The binder covers a mostly helical face of small ribosomal subunit protein uS15, where a patch of leucine, valine and phenylalanine side chains lies among arginines and lysines, with the basic C-terminal tail at one edge.

Target sequence: MSITAERKAEVIKTSATKAGDTGSPEVQVAILSERITNLTAHFKTHTKDNHSRRGLLKLVSTRRSLLDYIKKKDEARYKALLEKHNIRR

Starting design, a 78-residue minibinder: GKSVDEVMPDVEDMMDAVQEALESEDPAVVEKAERLDKLLNRLLEVFAGEDYDEDYVNLAPDVYAARDELIAEVRAAQ

A model of the two together, with the target as the first chain:
């Protein structure tokens, strides 16, 4: 599901670990979480849209892989991300 | 029980099976496909939140049971 350029810029700004951070794991998790939220809301009103359901599953899988990577590298960053995005894992 | 990483690929297969089965001329096949479809939607919401509490533990077995019922119904219709 799409995300506006303005919203994406806002998500990047609030997720950045330092100035200019546009691609760190924190930013990537934040963008994925926003897309997951938007797509989940979409498919609740379009329950037979298989394209959206497959897209949702792919986004969740990607976020899980990224979170697993962060966990291996830095447990504190991992825990902070779970708290920030309300991920209960 | 199955881990989330084991369940996700199975969900993709189940979505394919549901999509095909919903086009069946057999009302029993369509009924089973619709039941699985509803359970899959609920499971996807669990995945979106990654909320693997009591709801996930109870829901995943129901999803697999509905899948098995659909498979059996499709085979009976052949």
């Amino acid at each position: 599901m799409s995300i506006t350029a303005e919203r994406k810029a806002e998500v990047i700004k609030t997720s950045a670990t330092k100035a200019g951070d546009t691609g760190s794991p924190e930013v990537q998790v934040a963008i994925l979480s926003e897309r997951i939220t938007n797509l989940t809301a979409h498919f609740k009103t379009h329950t037979k849209d298989n394209h959206s359901r497959r897209g949702l599953l792919k986004l969740v899988s990607t976020r899980r892989s990224l979170l697993d990577y962060i966990k291996k590298k830095d447990e504190a960053r991992y825990k902070a991300l779970l708290e920030k995005h309300n991920i209960r894992r | 029980g199955k881990s989330v990483d084991e369940v996700m690929p199975d969900v993709e297969d189940m979505m394919d099976a549901v999509q095909e089965a919903l086009e069946s001329e057999d009302p029993a096949v369509v009924e089973k496909a619709e039941r699985l479809d509803k359970l899959l939607n609920r499971l996807l919401e669990v995945f979106a939140g990654e909320d693997y509490d009591e709801d996930y533990v109870n829901l995943a077995p129901d999803v697999y049971a509905a899948r098995d019922e659909l498979i059996a119904e499709v085979r009976a219709a052949q």

All structures and outcomes here come from computation, not experiment.

At the outset, binder helices 1 and 2 lie across the target's Phe43, Leu57 and Val60, while an acidic loop after helix 2 meets its Arg63, Arg64, Arg88 and Arg89. Each mutant is made from, and compared with, the best design so far, called the working design.

## Mutant 1: Val4 and Asp37

Given alanine in place of Val4 and histidine in place of Asp37, predicted binding drops sharply. Beforehand, Val4 rests against target Arg64 and Asp37 forms a salt bridge with target Arg53. The mutant cannot be placed reliably on the target, so its contacts are unknown and neither mutation can be singled out.

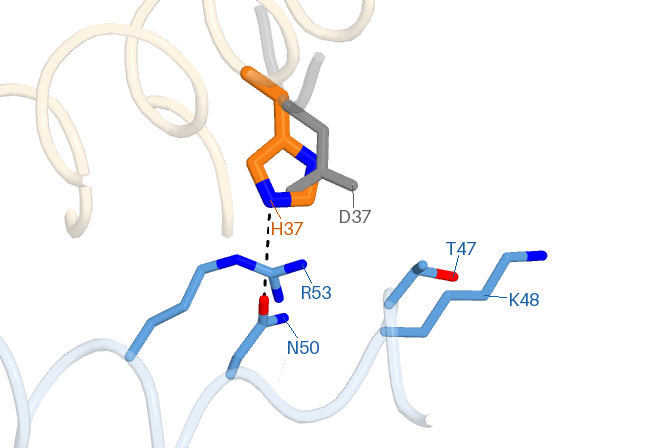
Histidine in place of Asp37 near target Lys48 and Arg53, with the old side chain gray, the new one orange and target residues blue. Only one of the repeated predictions is pictured each time, with dashes for its possible hydrogen bonds; the text follows the consensus of the predictions, so the two can differ.

## Mutant 2: Asp5 and Leu44

Modeled here are glutamate in place of Asp5 and valine in place of Leu44, and they appear to impair binding. Position 5 gives up its salt bridge to target Arg64. Leu44, in helix 2, spans the target's Phe43, Arg53 and Leu57, whereas valine meets Leu56 and Leu57. The binder shifts, perhaps to settle around the shorter side chain.

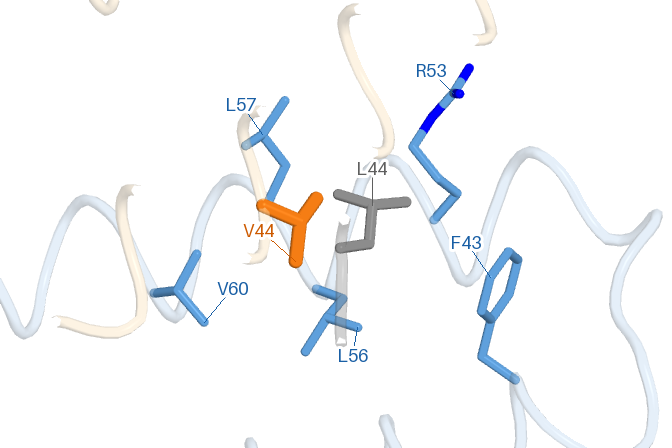
Valine in place of Leu44, among target Phe43, Arg53, Leu56 and Leu57.

## Mutant 3: Asp5 and Ala48

Asparagine in place of Asp5 and serine in place of Ala48 are predicted to render the binder less potent. Neutral Asn5 exchanges the salt bridge to target Arg64 for hydrogen bonds to target Ser61 and Ser65. Ser48 lacks the backbone hydrogen bond that alanine makes to target Arg63. Several packing contacts elsewhere also disappear, and the new bonds apparently do not compensate.

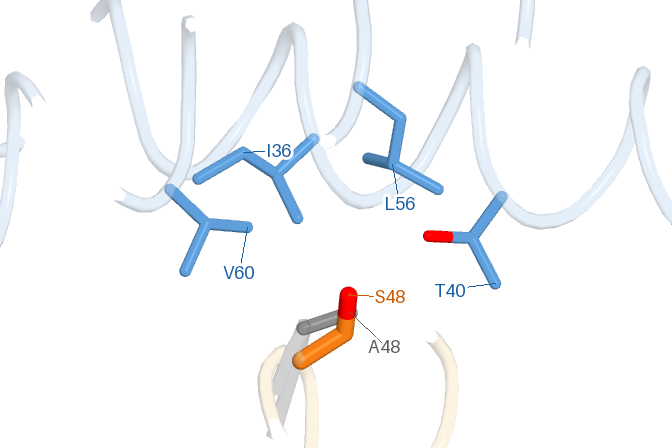
Serine in place of Ala48, near target Ile36, Thr40, Leu56 and Val60.

## Mutant 4: Leu44

With histidine in place of Leu44, computed binding falls steeply. No dependable bound arrangement emerges. A rigid, polar ring probably fits poorly where leucine nestles between the target's Phe43, Arg53 and Leu57.

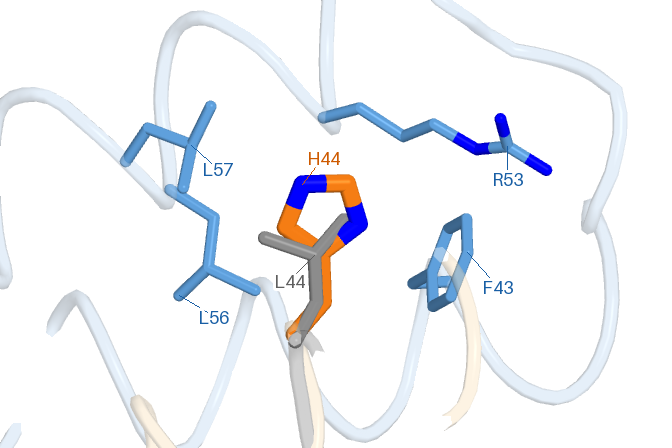
Histidine in place of Leu44, with target Phe43, Arg53, Leu56 and Leu57.

## Mutant 5: Asp16 and Leu40

This model carries tryptophan in place of Asp16 and glutamate in place of Leu40, and binding appears severely impaired. Asp16 normally pairs with target Arg54, while Leu40 only grazes target Arg53. Losing that charge pair or disturbing the binder's own packing could be responsible, but the mutant's placement is too uncertain to tell.

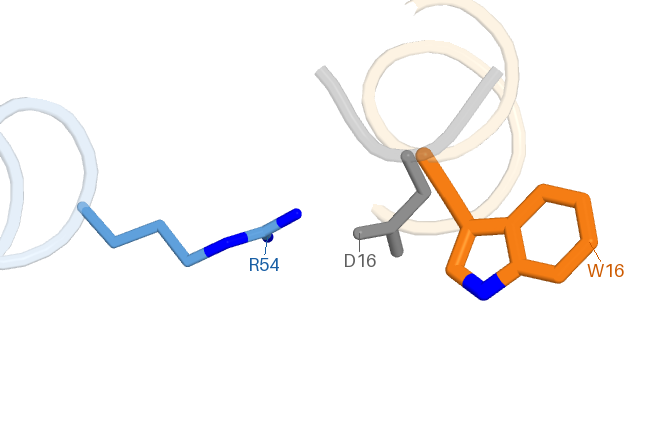
Tryptophan in place of Asp16 beside target Arg54, with the mutant overlaid on the working design's pose.

## Mutant 6: Val4 and Val11

Leucine in place of Val4 and threonine in place of Val11 make for a weaker predicted binder. Leu4 still leans on target Arg64, and Thr11 contacts target Leu57 more fully than valine does. The cost may lie farther away, since binder Glu45 leaves target Phe43 and Lys44, and binder Glu50 loses its salt bridge to target Arg63.

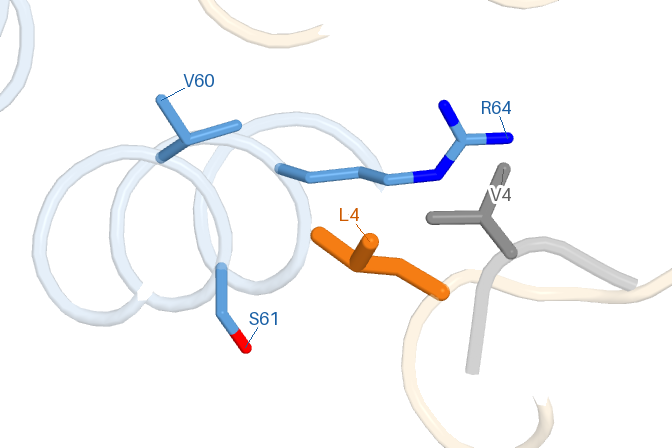
Leucine in place of Val4 near target Val60, Ser61 and Arg64, with the old binder overlaid on the new pose.

## Mutant 7: Val4 and Met15

Given proline in place of Val4 and leucine in place of Met15, predicted binding rises. Pro4 keeps the contact with target Arg64 and sits near the start of helix 1, where proline is generally tolerated. Met15 lies against target Arg53 and Arg54, whereas leucine retains Arg53 and adds a backbone hydrogen bond to target Asn50. Binder Gln19 also gains packing against Asn50, and binder Leu44 against target Leu56, which suggests a snugger fit. Both mutations enter the working design.

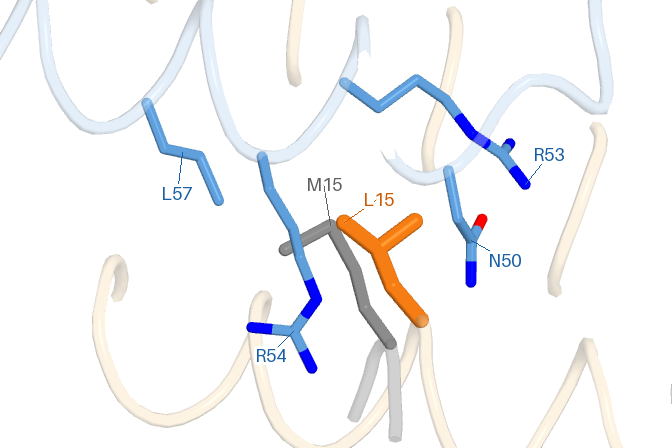
Leucine in place of Met15, with target Asn50, Arg53, Arg54 and Leu57.

## Mutant 8: Asp37

Modeled here is asparagine in place of Asp37, and it appears to enhance binding. In the working design, this helix 2 aspartate forms salt bridges with target Lys48 and Arg53. Asparagine instead hydrogen-bonds to Arg53 and to the backbone of target Thr47. An amide can donate as well as accept hydrogen bonds, which may suit this target loop better than a charge does. Asn37 is carried forward.

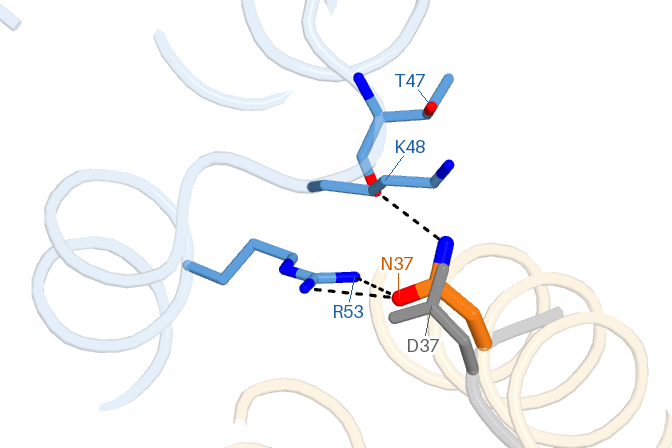
Asparagine in place of Asp37, beside target Thr47, Lys48 and Arg53.

## Mutant 9: Met8 and Glu34

Lysine in place of Met8 and aspartate in place of Glu34 are expected to render the binder far less potent. Met8 covers target Leu57 and Val60, but lysine keeps only Leu57. Asp34 loses glutamate's salt bridge to target Lys48, presumably for lack of reach. Binder Asp5 and Glu50 also both lose their bridges to target Arg64.

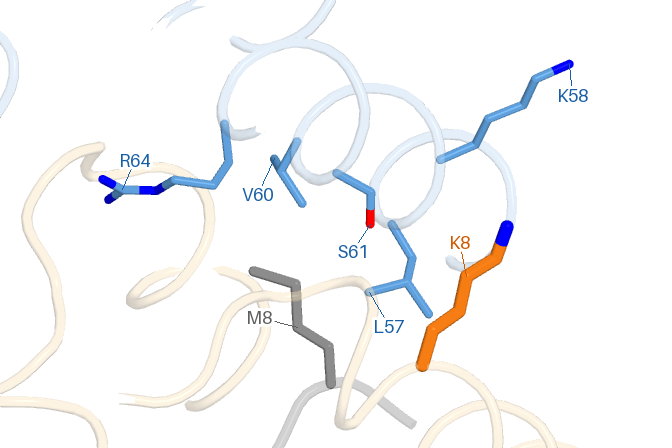
Lysine in place of Met8, near target Leu57, Val60, Ser61 and Arg64.

## Mutant 10: Asp5 and Glu45

With serine in place of Asp5 and aspartate in place of Glu45, computed binding drops heavily. Ser5 loses the bridge to target Arg64 and finds no lasting partner. Glu45 lies against target Phe43 and pairs with target Lys44, both of which the shorter aspartate merely brushes. Binder Glu50 also loses its bridges to target Arg64 and Arg89, so the damage probably reflects several broken charge pairs.

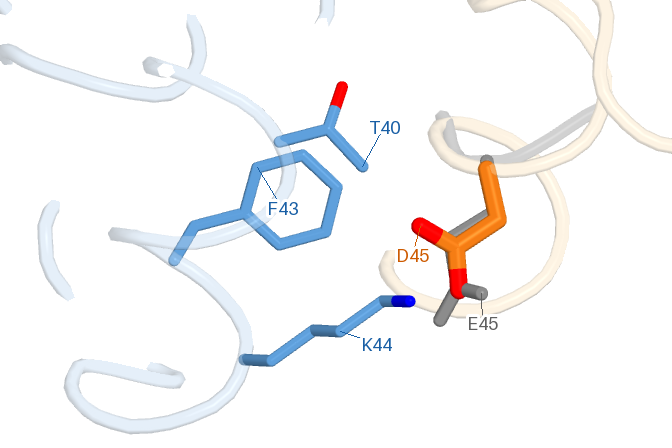
Aspartate in place of Glu45, with target Thr40, Phe43 and Lys44.

## Mutant 11: Glu34 and Glu50

Methionine in place of Glu34 and lysine in place of Glu50 are modeled together and appear to impair binding. Met34 cannot keep the salt bridge to target Lys48. Glu50, in the binder's loop, bridges target Arg63, Arg64 and Arg89, whereas lysine only skims target Arg88. The arginine cluster likely repels the added positive charge.

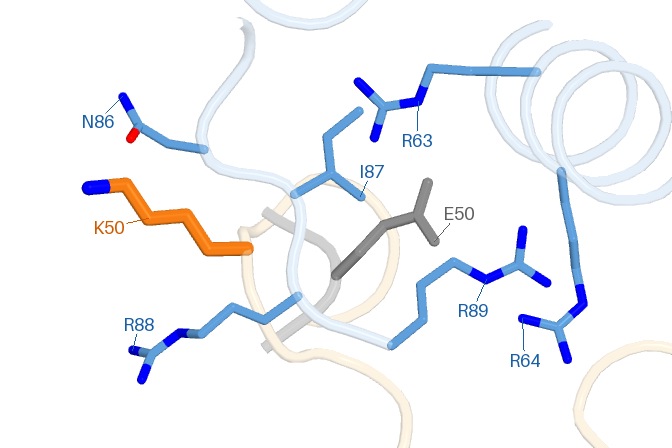
Lysine in place of Glu50, with target Arg63, Arg64, Arg88 and Arg89.

## Mutant 12: Met8

Lysine in place of Met8, now alone, lowers the binder's predicted potency. Position 8 again keeps target Leu57 but loses Val60, and binder Asp5 again parts from target Arg64. The decline is smaller than in mutant 9, suggesting that shortening Glu34 adds a cost there.

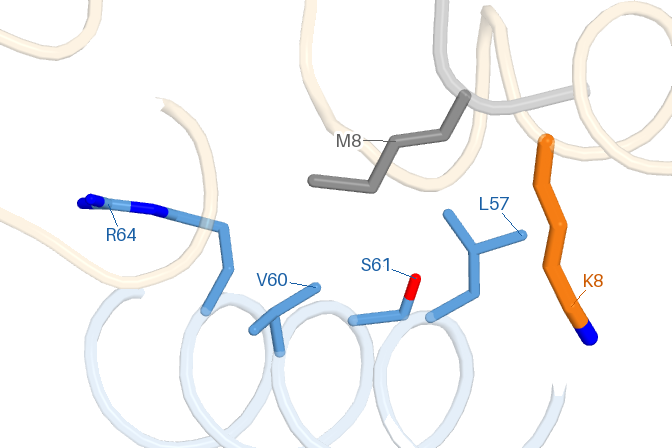
Lysine in place of Met8, beside target Leu57, Val60, Ser61 and Arg64.

## Mutant 13: Glu12 and Phe47

Given aspartate in place of Glu12 and leucine in place of Phe47, predicted binding stays about level. Asp12 preserves the salt bridge and backbone hydrogen bond to target Arg54, although both positions lose packing against target Leu57. New contacts from binder Met8 to target Ser61 and from binder Ala48 to target Leu56 may offset this. The working design is unchanged.

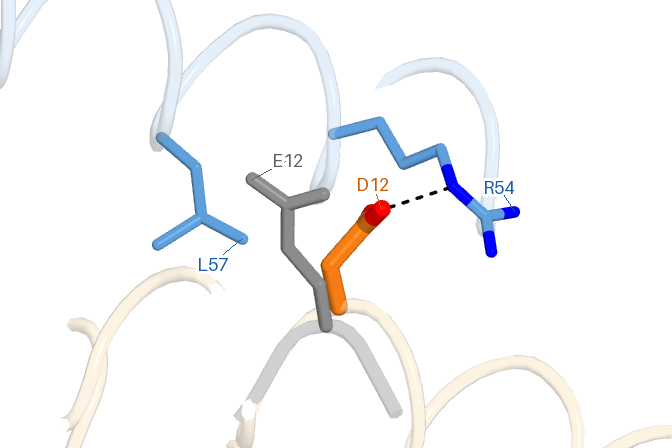
Aspartate in place of Glu12, with target Arg54 and Leu57.

## Mutant 14: Leu44 and Asp68

This model has tyrosine in place of Leu44 and glutamate in place of Asp68, and binding appears greatly weakened. No trustworthy complex results. Asp68, in helix 3, has no stable contact with the target, while Leu44 fits among target Phe43, Arg53, Leu56 and Leu57. The bulky tyrosine is therefore the likelier cause, in keeping with the histidine result.

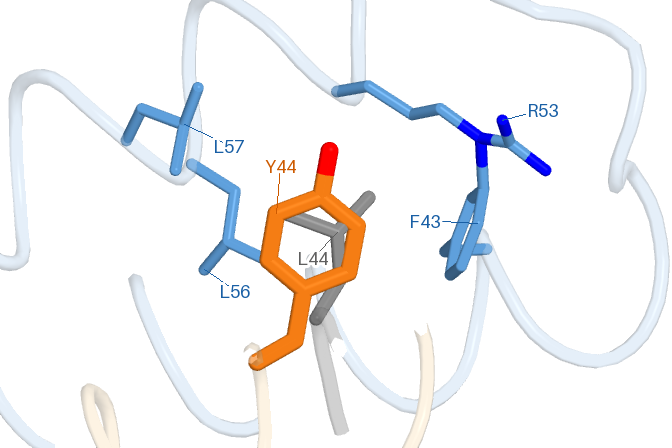
Tyrosine in place of Leu44, with target Phe43, Arg53, Leu56 and Leu57.

## Mutant 15: Gly49 and Ala60

Isoleucine in place of Gly49 and valine in place of Ala60 are predicted to render the binder more potent. Gly49, at the end of helix 2, hardly reaches target Asn86. Isoleucine lies against target Arg88 and hydrogen-bonds to it backbone to backbone, although binder Asp51 loses its salt bridge to that arginine. Binder position 60, in helix 3, makes no lasting target contact before or after. A better hold on the tail is thus a plausible explanation, though neither mutation is tested alone. Both are kept.

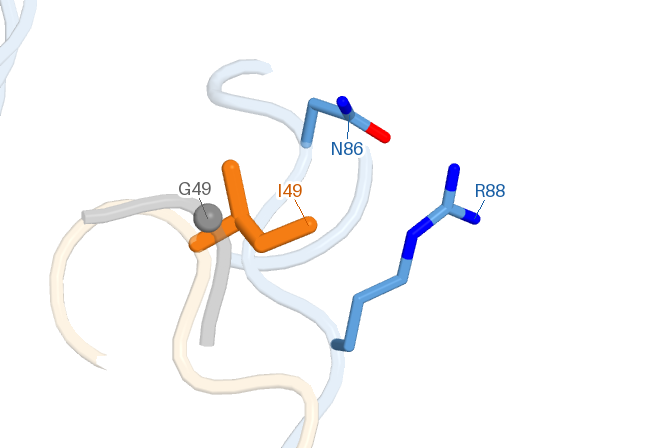
Isoleucine in place of Gly49, beside target Asn86 and Arg88.

## Mutant 16: Met8 and Glu12

With lysine in place of Met8 and alanine in place of Glu12, computed binding holds roughly steady. Lys8 once more keeps target Leu57 and loses Val60. Glu12 by now only grazes target Arg54 and Leu57, and alanine makes a backbone hydrogen bond to Arg54. Binder Pro4, Asp5 and Tyr52 all lose contacts with target Arg64, while Tyr52 gains one with target Arg89. The contacts do not clearly explain why lysine is tolerated this time. Neither mutation is kept.

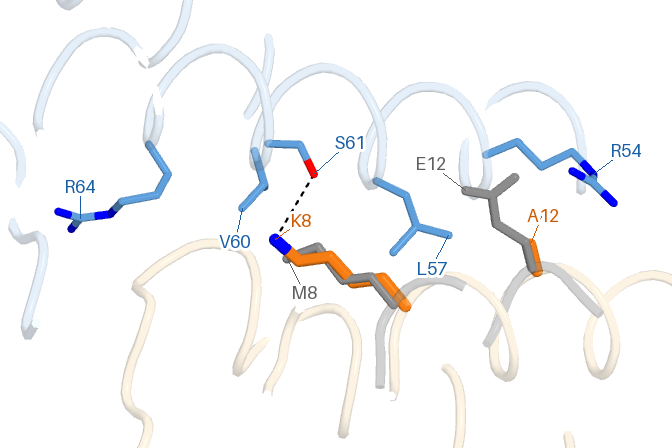
Lysine in place of Met8 and alanine in place of Glu12, near target Arg54, Leu57, Val60 and Arg64.

## The resulting design

The best design overall is mutant 15, which carries Pro4, Leu15, Asn37, Ile49 and Val60. It is predicted to bind far better than the starting design, and its interface is modeled with confidence.

Final sequence: GKSPDEVMPDVEDMLDAVQEALESEDPAVVEKAERLNKLLNRLLEVFAIEDYDEDYVNLVPDVYAARDELIAEVRAAQ

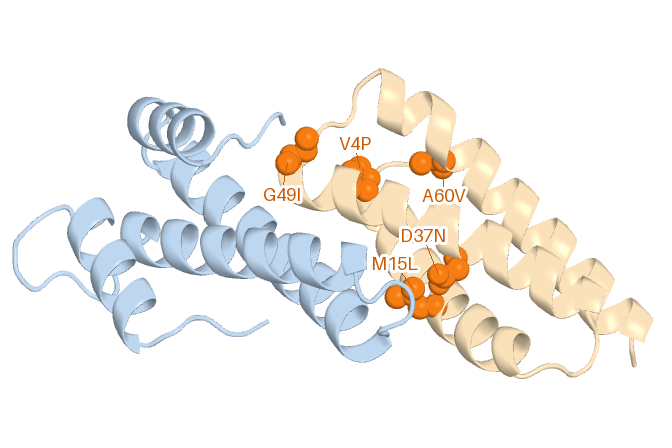
The whole final complex, with the target pale blue, the binder pale orange and side chains that differ from the start shown as orange spheres.

## What uS15 wants from a binder

The predictions favor a closely fitted hydrophobic center. Leucine at binder position 44 sits among the target's Phe43, Arg53, Leu56 and Leu57, and every mutant with a smaller or ring-shaped side chain there fares worse. Methionine at position 8 covers target Leu57 and Val60, while lysine there is at best tolerated. Pro4 and Leu15 are favored as a pair, and positions 12 and 47 seem more forgiving.

Around this center, the models favor acids that can reach the target's basic residues: Asp5 to Arg64, Asp16 to Arg54, Glu34 to Lys48, Glu45 to Lys44, and Glu50 to Arg63, Arg64 and Arg89. That evidence comes from paired mutations, and more negative charge is not always better, since position 37 prefers asparagine to aspartate. At the target's tail, Ile49, introduced with binder Val60, offers packing and a backbone hydrogen bond to Arg88.

The predictions argue against rings at binder position 44, shorter acids at 34 and 45, and a positive charge at 50.